The target is a plasmid stabilization protein.

Target sequence: MGYRIVVTPEARDQLDAIYDYIAYAATPDIARQFTDGIVDRLAMLTDYPRTGSPRHDLRPGLRTLAYRRRVTIAFMVEEAAVVVIGFYYGGQDFETMLRDEQS

Starting nanobody, numbered sequentially along its chain: DVQLVESGGGLVQPGGSLRLSCAASGFIFRFNTMGWFRQAPGKEREFIGAIDGIVGETFYAISEKGRFTISRDNSKNTLYLQMNSLRPEDTAVYYCAKLYGYNVDSESDYDYWGQGTLVTVSS

Structure prediction before any mutation:
Amino acid sequence: MGYRIVVTPEARDQLDAIYDYIAYAATPDIARQFTDGIVDRLAMLTDYPRTGSPRHDLRPGLRTLAYRRRVTIAFMVEEAAVVVIGFYYGGQDFETMLRDEQS
Amino acid sequence: DVQLVESGGGLVQPGGSLRLSCAASGFIFRFNTMGWFRQAPGKEREFIGAIDGIVGETFYAISEKGRFTISRDNSKNTLYLQMNSLRPEDTAVYYCAKLYGYNVDSESDYDYWGQGTLVTVSS
């Protein structure tokens, strides 16, 4: 049985913002195709949860995966689930945003 | 803005079938888990089932075994509930909802709701 994919509310808001940006900068159809590609990449995590790059330097247990060199997908692997905690579009300082200052 | 609009409710005889639709807009439909709930007169709102957008996995309340089928058409941003072998106890207002939290069967984890569509099962 593969891992369940869990998306945080913050990550959902971030993906919505990426969609809105691309739809404004290009077209809604291009935005939909781009975000559908992200969803397809997330579906792979059910079987390959330890893909991408471990980033324990930013937060214990953190992994990141690039999508088309434009979006960083941030996620954590738990016992039976992959928890997607953020989507960061190209120009964002995602490392500062992901650094665990609370721990 | 997020909008969910149910349709397809109405009066149907016992043993009949209905297909409910929920038109969604204002968010990335494919990305979001969607749920169906119902509320019969004088009862608490009850979870029927949900469908995940990433891989299309379905979840059903144990009580709805075999009679109801949830599906979605991501190209039309539409959620469906096929109800078969309807009974008078299925009379309720049926709601679609967008999951925000983690628990598919907890109504408090859903942040947007449709207005509801009334299904009446009566001869």

All structures and changes in binding described here are computed predictions, not laboratory measurements.

## Variant 1

What happens with F31D+L99Y, in the binder's CDR1 and CDR3 loops?

Prediction: Binding is predicted to be weaker, so the starting design stays. Neither design can be placed reliably on the target, which leaves no contacts to explain the loss.

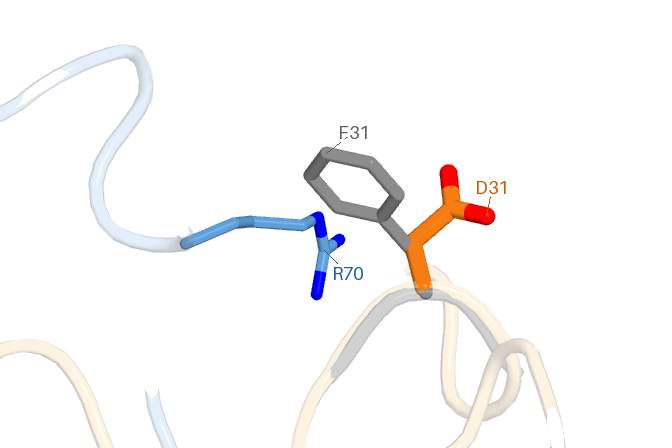
F31D near target Arg70, with the old binder laid onto the new pose, the old side chain gray, the new one orange and the target blue. The close-ups each come from a single predicted structure, whose polar contacts are dashed; the text follows the consensus of the predictions, so the two can differ.

## Variant 2

How does Y100R+Y102R, in CDR3, compare with the starting design?

Prediction: Predicted affinity increases, making this the best design so far. A defined pose emerges. Binder Arg100 rests against target Pro9 and forms a backbone hydrogen bond with Arg12. Binder Arg102 makes a backbone hydrogen bond with target Arg4, touches Val6 and forms a salt bridge with Glu78. That charge pairing plausibly helps anchor the loop, though the gain belongs to both mutations together.

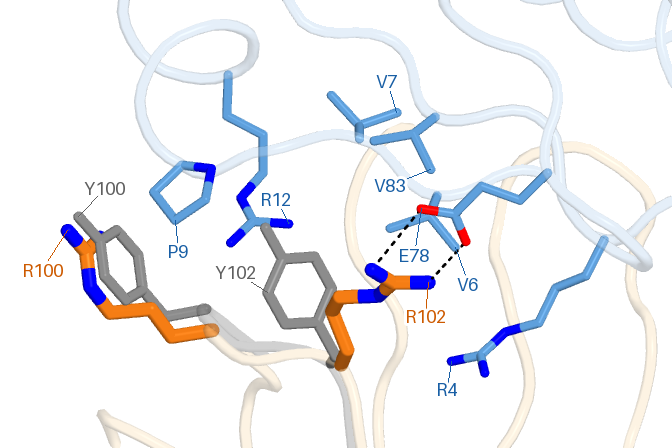
Y100R+Y102R among target Arg4, Val6, Pro9, Arg12 and Glu78.

## Variant 3

What does adding V55W+R102H, in CDR2 and CDR3, do?

Prediction: The modelled interaction gets much weaker, and both mutations are dropped. Binder Val55 had rested on target Ala43, and binder Arg102 had paired with target Glu78. The new pose is uncertain. Tryptophan may be too bulky, or the shorter, mostly neutral histidine may fail to replace the salt bridge.

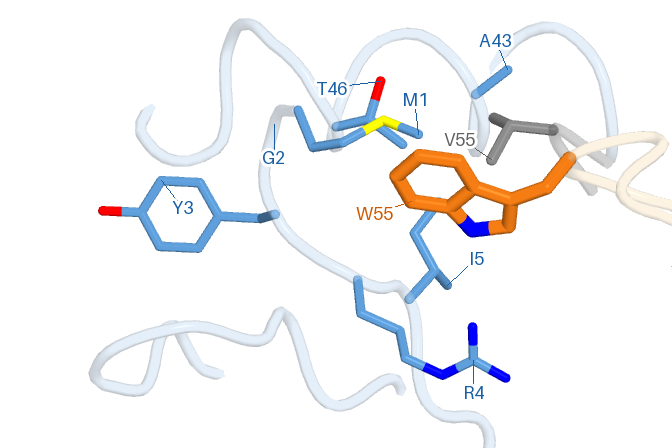
V55W beside target Arg4, Ile5, Ala43 and Thr46.

## Variant 4

How does R30Y, in CDR1, fare?

Prediction: It brings a predicted loss, so binder Arg30 stays. That arginine forms salt bridges with Asp36 and Asp40 on a target helix and lies against Val39. Tyrosine has no positive charge to offer this acidic pair, which may be why no reliable pose remains.

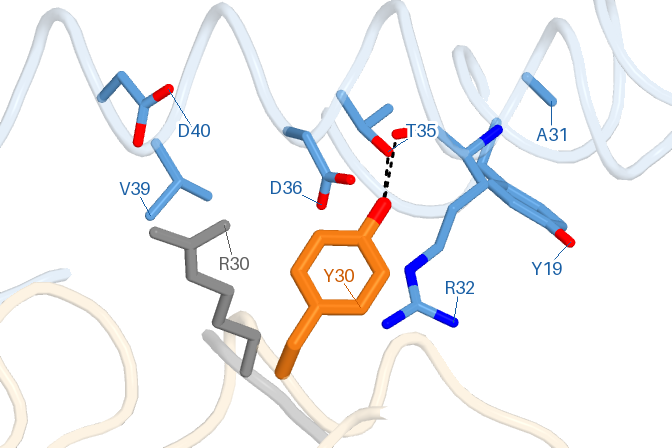
R30Y near target Tyr19, Asp36, Val39 and Asp40.

## Variant 5

What follows from R30I+E57T, in CDR1 and CDR2?

Prediction: Predicted affinity decreases sharply, and the pair is discarded. The pose becomes uncertain. Binder Glu57 had only grazed target Arg4, so removing the salt bridges of binder Arg30 is the likelier cause, although this variant cannot separate the two.

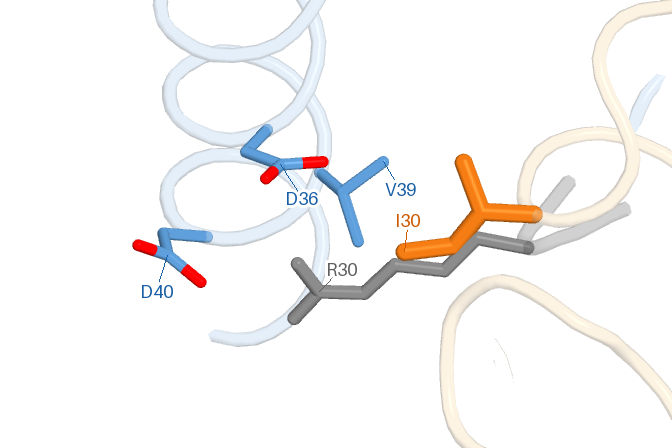
R30I with target Asp36, Val39 and Asp40.

## Variant 6

What about R30V on its own?

Prediction: This variant is predicted to bind far more weakly and is set aside. It has no dependable pose. Valine could in principle suit target Val39, but it is short and uncharged, which suggests that the neighbouring aspartates matter more.

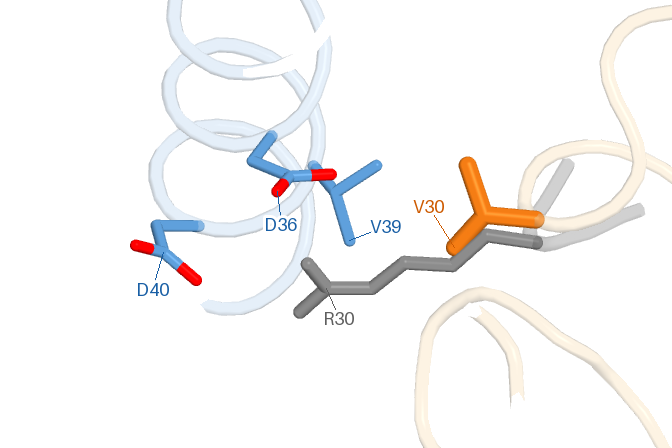
R30V with target Asp36, Val39 and Asp40.

## Variant 7

What does V55Y do in CDR2?

Prediction: Predicted binding is about the same, and Val55 stays. Where valine touched target Ala43, tyrosine lies against Arg4, Ile5 and Thr46 and hydrogen bonds to the Ile5 backbone. Binder Asn32 gains a hydrogen bond to target Arg12, and binder Glu57 a salt bridge with target Arg4. However, binder Ile54 leaves target Val39 and Ala43, and binder Arg100 loses its backbone hydrogen bond. The changes appear to cancel.

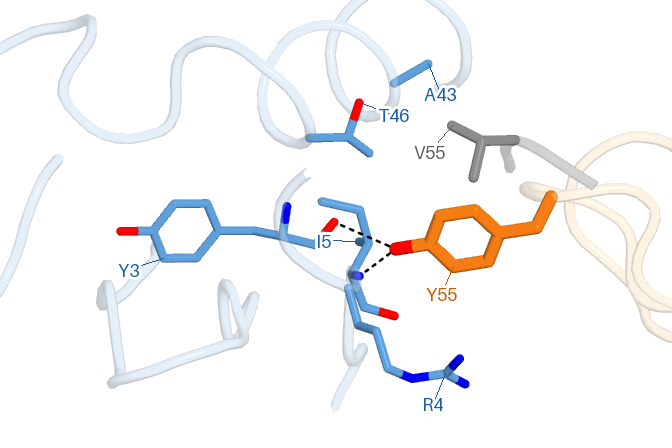
V55Y beside target Arg4, Ile5, Ala43 and Thr46.

## Variant 8

How does I28L+R100E, in CDR1 and CDR3, affect the design?

Prediction: The modelled interaction gets weaker, and neither mutation is kept. Binder Ile28 had packed against target Leu15 and Tyr19, while binder Arg100 met target Pro9 and Arg12. With no trustworthy new pose, either the altered branching or the charge reversal could be responsible.

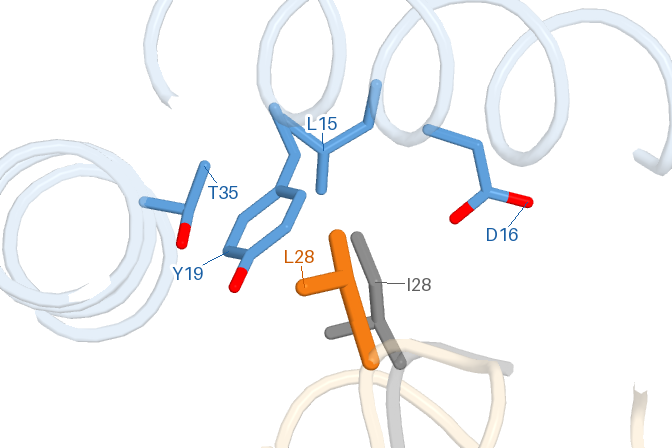
I28L among target Leu15, Asp16, Tyr19 and Thr35.

## Variant 9

What is the effect of F59Q, in CDR2?

Prediction: Predicted affinity is essentially unchanged, so Phe59 remains. Both side chains merely brush target Arg4, suggesting that this position contributes little here. Binder Arg102 loses its backbone hydrogen bond to that residue at no evident cost.

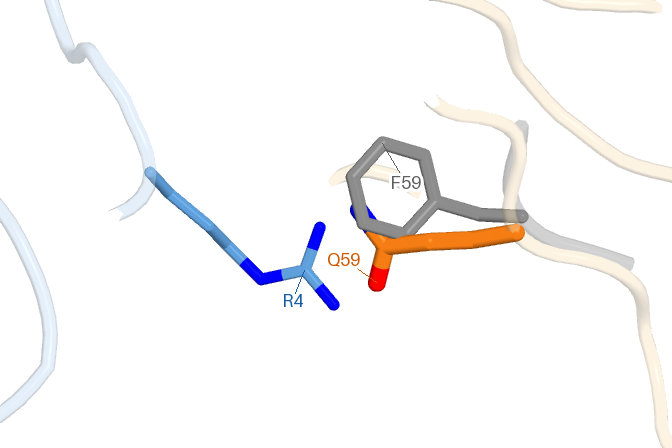
F59Q next to target Arg4.

## Variant 10

What happens when E57R reverses a charge in CDR2?

Prediction: The variant is predicted to bind more tightly and becomes the best design so far. Glutamate hardly reached target Arg4, whereas arginine hydrogen bonds to the backbone of target Gly2. Binder Val55 and Phe59 also settle against target Thr46 and Arg4, respectively. A long hydrogen bond donor seems to suit the target's N-terminal backbone, despite the positive charge nearby.

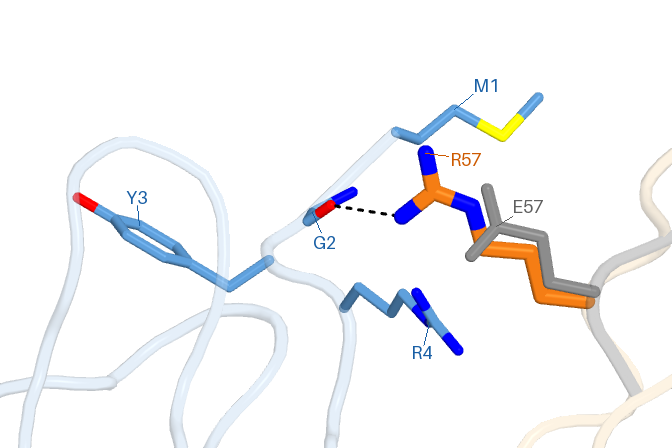
E57R alongside target Met1, Gly2, Tyr3 and Arg4.

## Variant 11

How does I54L, in CDR2, compare?

Prediction: Predicted binding is weaker, and Ile54 is retained. Isoleucine fits a hydrophobic patch formed by target Ile5, Val39, Leu42 and Ala43, of which leucine reaches only Ile5 and Leu42. Binder Val55 also loses its packing, and binder Arg30 its salt bridge with target Asp36. Since the two side chains are isomers, shape probably makes the difference.

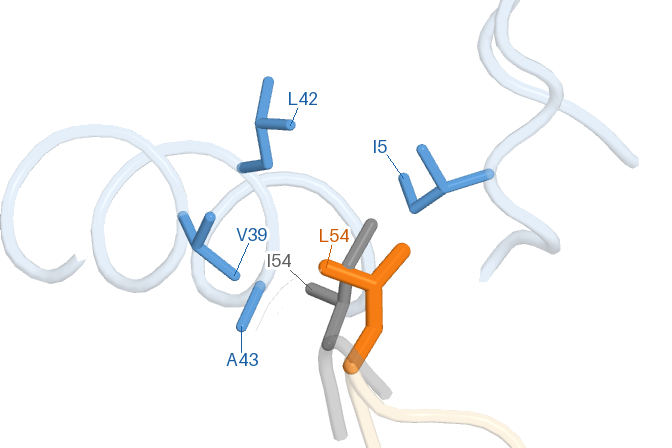
I54L with target Ile5, Val39, Leu42 and Ala43.

## Variant 12

What if R102Y restores an original CDR3 tyrosine?

Prediction: Predicted affinity decreases, so Arg102 stays. Tyrosine lies against target Val6, Thr8 and Pro9 but gives up the Glu78 salt bridge and the backbone hydrogen bond with Arg4. Binder Arg100 loses its backbone hydrogen bond too. Ring packing apparently cannot replace these polar contacts.

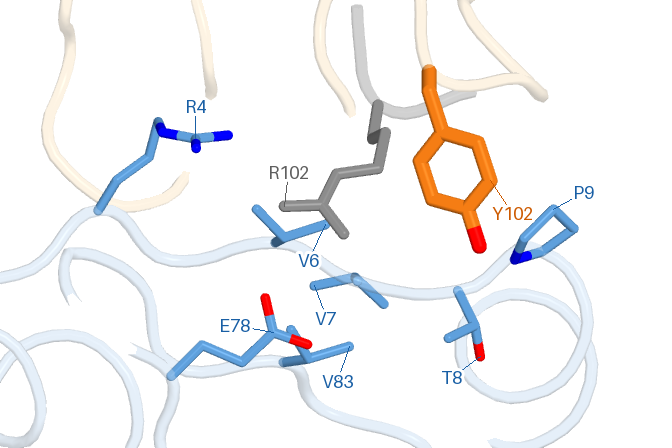
R102Y among target Arg4, Val6, Thr8, Pro9 and Glu78.

## Variant 13

How does I54M fare?

Prediction: There is a large predicted loss, and the mutation is dropped. Methionine keeps target Ile5, Val39 and Leu42 but misses Ala43, and the pose shifts. As with leucine, binder Ile28 picks up target Thr35, while binder Val55 loses its packing and binder Arg30 its bridge to target Asp36. The stiffer, beta-branched isoleucine may hold these neighbouring contacts in place.

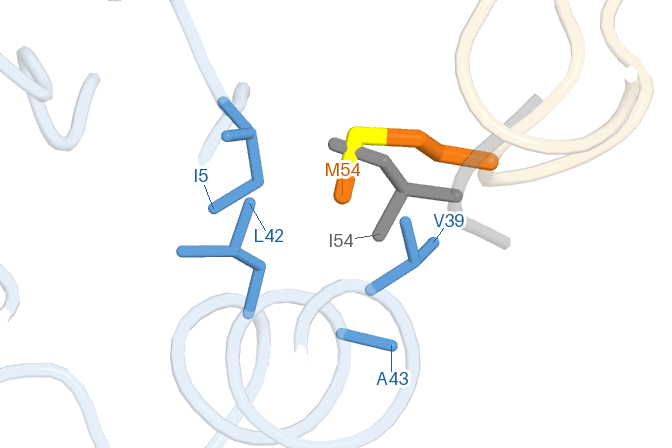
I54M with target Ile5, Val39, Leu42 and Ala43.

## Variant 14

What comes of N32G+R100W, in CDR1 and CDR3?

Prediction: Predicted binding is much weaker, and neither is carried forward. Binder Asn32 had hydrogen bonded to target Arg12. Binder Arg100 had a salt bridge with target Asp13, besides its contacts with Pro9 and Arg12. The pose is now unreliable, and losing either polar side chain could account for that.

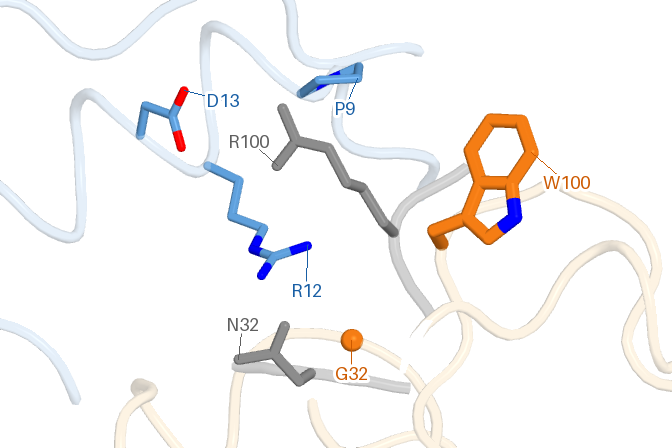
N32G+R100W near target Pro9, Arg12 and Asp13.

## Variant 15

What does R30L do?

Prediction: The modelled interaction gets far weaker, so Arg30 remains. Leucine cannot form the salt bridges with target Asp36 and Asp40, and no clear pose results. Every uncharged replacement tried here loses predicted affinity, pointing to a need for positive charge.

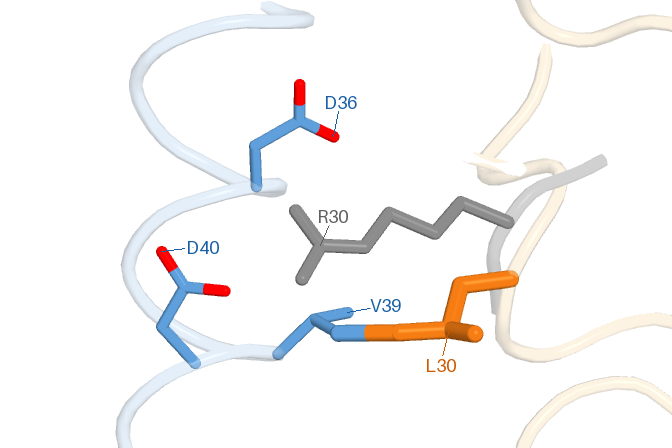
R30L with target Asp36, Val39 and Asp40.

## Variant 16

How does the design respond to V104Y, in CDR3?

Prediction: Predicted affinity holds roughly steady, and Val104 stays. Tyrosine packs against target Arg4, which valine only skimmed, but this seemingly peripheral contact brings no clear benefit.

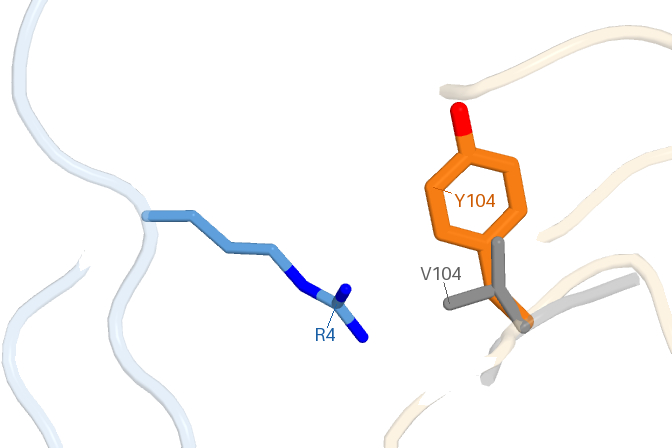
V104Y next to target Arg4.

## Variant 17

What is the result of F31L, in CDR1?

Prediction: A large predicted gain makes this the best design so far. Phenylalanine touched target Val7, Arg12, Leu15, Val39, Leu42 and Phe87, and leucine keeps only the first three. Binder Leu99 gains a backbone hydrogen bond with target Arg12, while binder Val55 and Phe59 lose some packing. The contacts alone do not explain so large a gain, though a smaller side chain may relieve crowding.

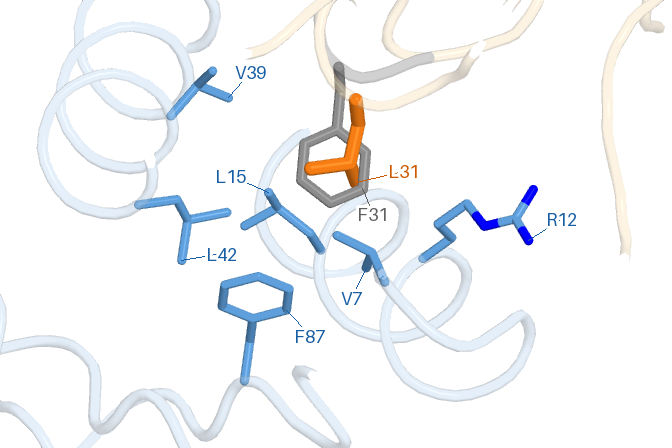
F31L among target Val7, Arg12, Leu15, Val39, Leu42 and Phe87.

## Variant 18

What about L99F, in CDR3?

Prediction: Predicted affinity decreases steeply, and Leu99 is kept. Phenylalanine loses the backbone hydrogen bond with target Arg12 and scarcely contacts it. Binder Arg57 also lets go of target Gly2, and binder Arg102 loses its hydrogen bond with target Arg4 and its packing against Val6. The larger ring may displace CDR3, with effects across the interface.

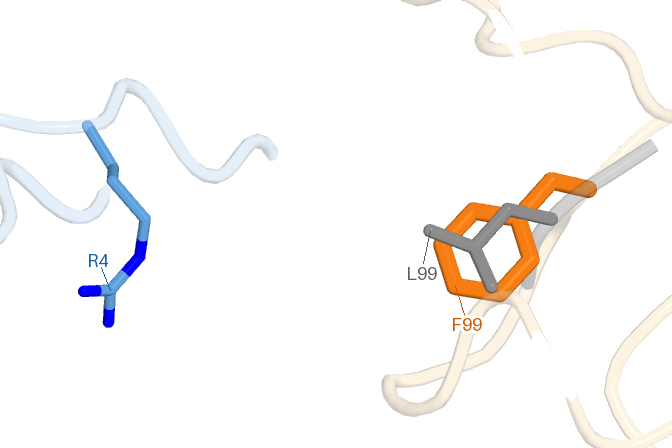
L99F shown with target Arg4.

## Variant 19

What happens with L31H, in CDR1?

Prediction: Predicted binding is stronger, and the mutation is kept. Leucine touched target Val7, Arg12 and Leu15, whereas histidine lies against Leu15 and Thr35 and hydrogen bonds to Asp16. Binder Arg57 adds a hydrogen bond to the backbone of target Tyr3 and joins binder Phe59 against target Arg4, although binder Ile28 leaves target Leu15. A compact polar ring plausibly suits a site where hydrophobic and acidic residues meet.

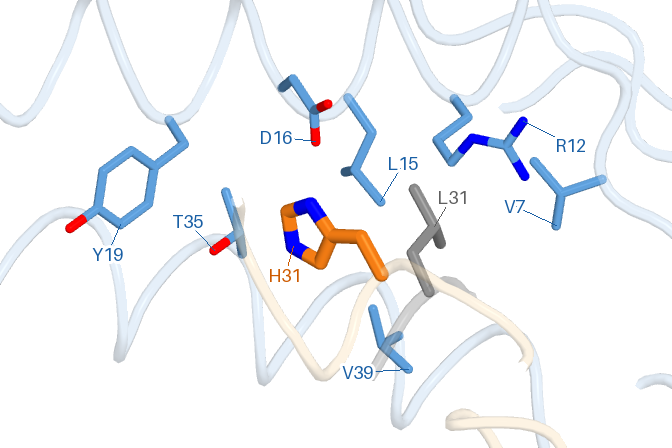
L31H among target Val7, Arg12, Leu15, Asp16 and Thr35.

## What the predictions favor

The best design overall is variant 19, which carries F31H+E57R+Y100R+Y102R. It has a confidently modelled interface and is predicted to bind far more tightly than the starting design.

Final sequence: DVQLVESGGGLVQPGGSLRLSCAASGFIFRHNTMGWFRQAPGKEREFIGAIDGIVGRTFYAISEKGRFTISRDNSKNTLYLQMNSLRPEDTAVYYCAKLRGRNVDSESDYDYWGQGTLVTVSS

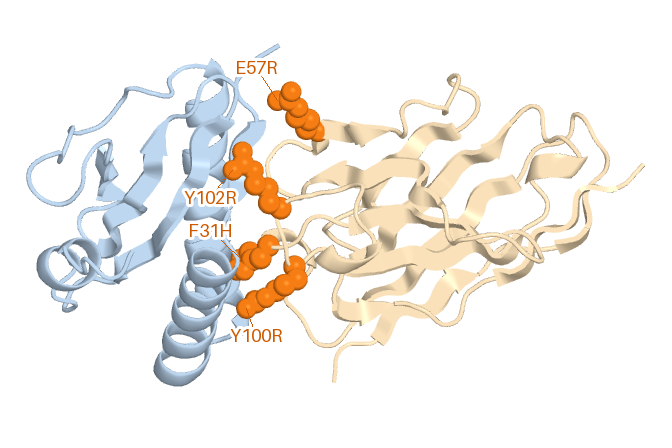
The whole final complex, with the target pale blue, the binder pale orange and the side chains that differ from the start as orange spheres.

The predictions favor arginines facing the target's acidic residues: binder Arg30 for target Asp36 and Asp40, binder Arg102 for target Glu78, and binder Arg100, never tested alone, for target Asp13. The two in CDR3 are tolerated even close to the target's own Arg4 and Arg12. At binder position 57, another arginine supplies hydrogen bonds to the target's N-terminal backbone.

Elsewhere, fit seems to count for more than bulk. The target's patch of Ile5, Val39, Leu42 and Ala43 favors isoleucine at binder position 54. At binder position 31, leucine is preferred to phenylalanine, and histidine, which both packs and hydrogen bonds, is preferred to either. Binder Ile28 and Asn32 add packing and a hydrogen bond nearby, though their separate contributions are untested.

The predictions argue against uncharged replacements for binder Arg30, tyrosine at 102, leucine or methionine at 54, and phenylalanine at 99. Tyrosine at 55 or 104 makes new contacts without a predicted gain.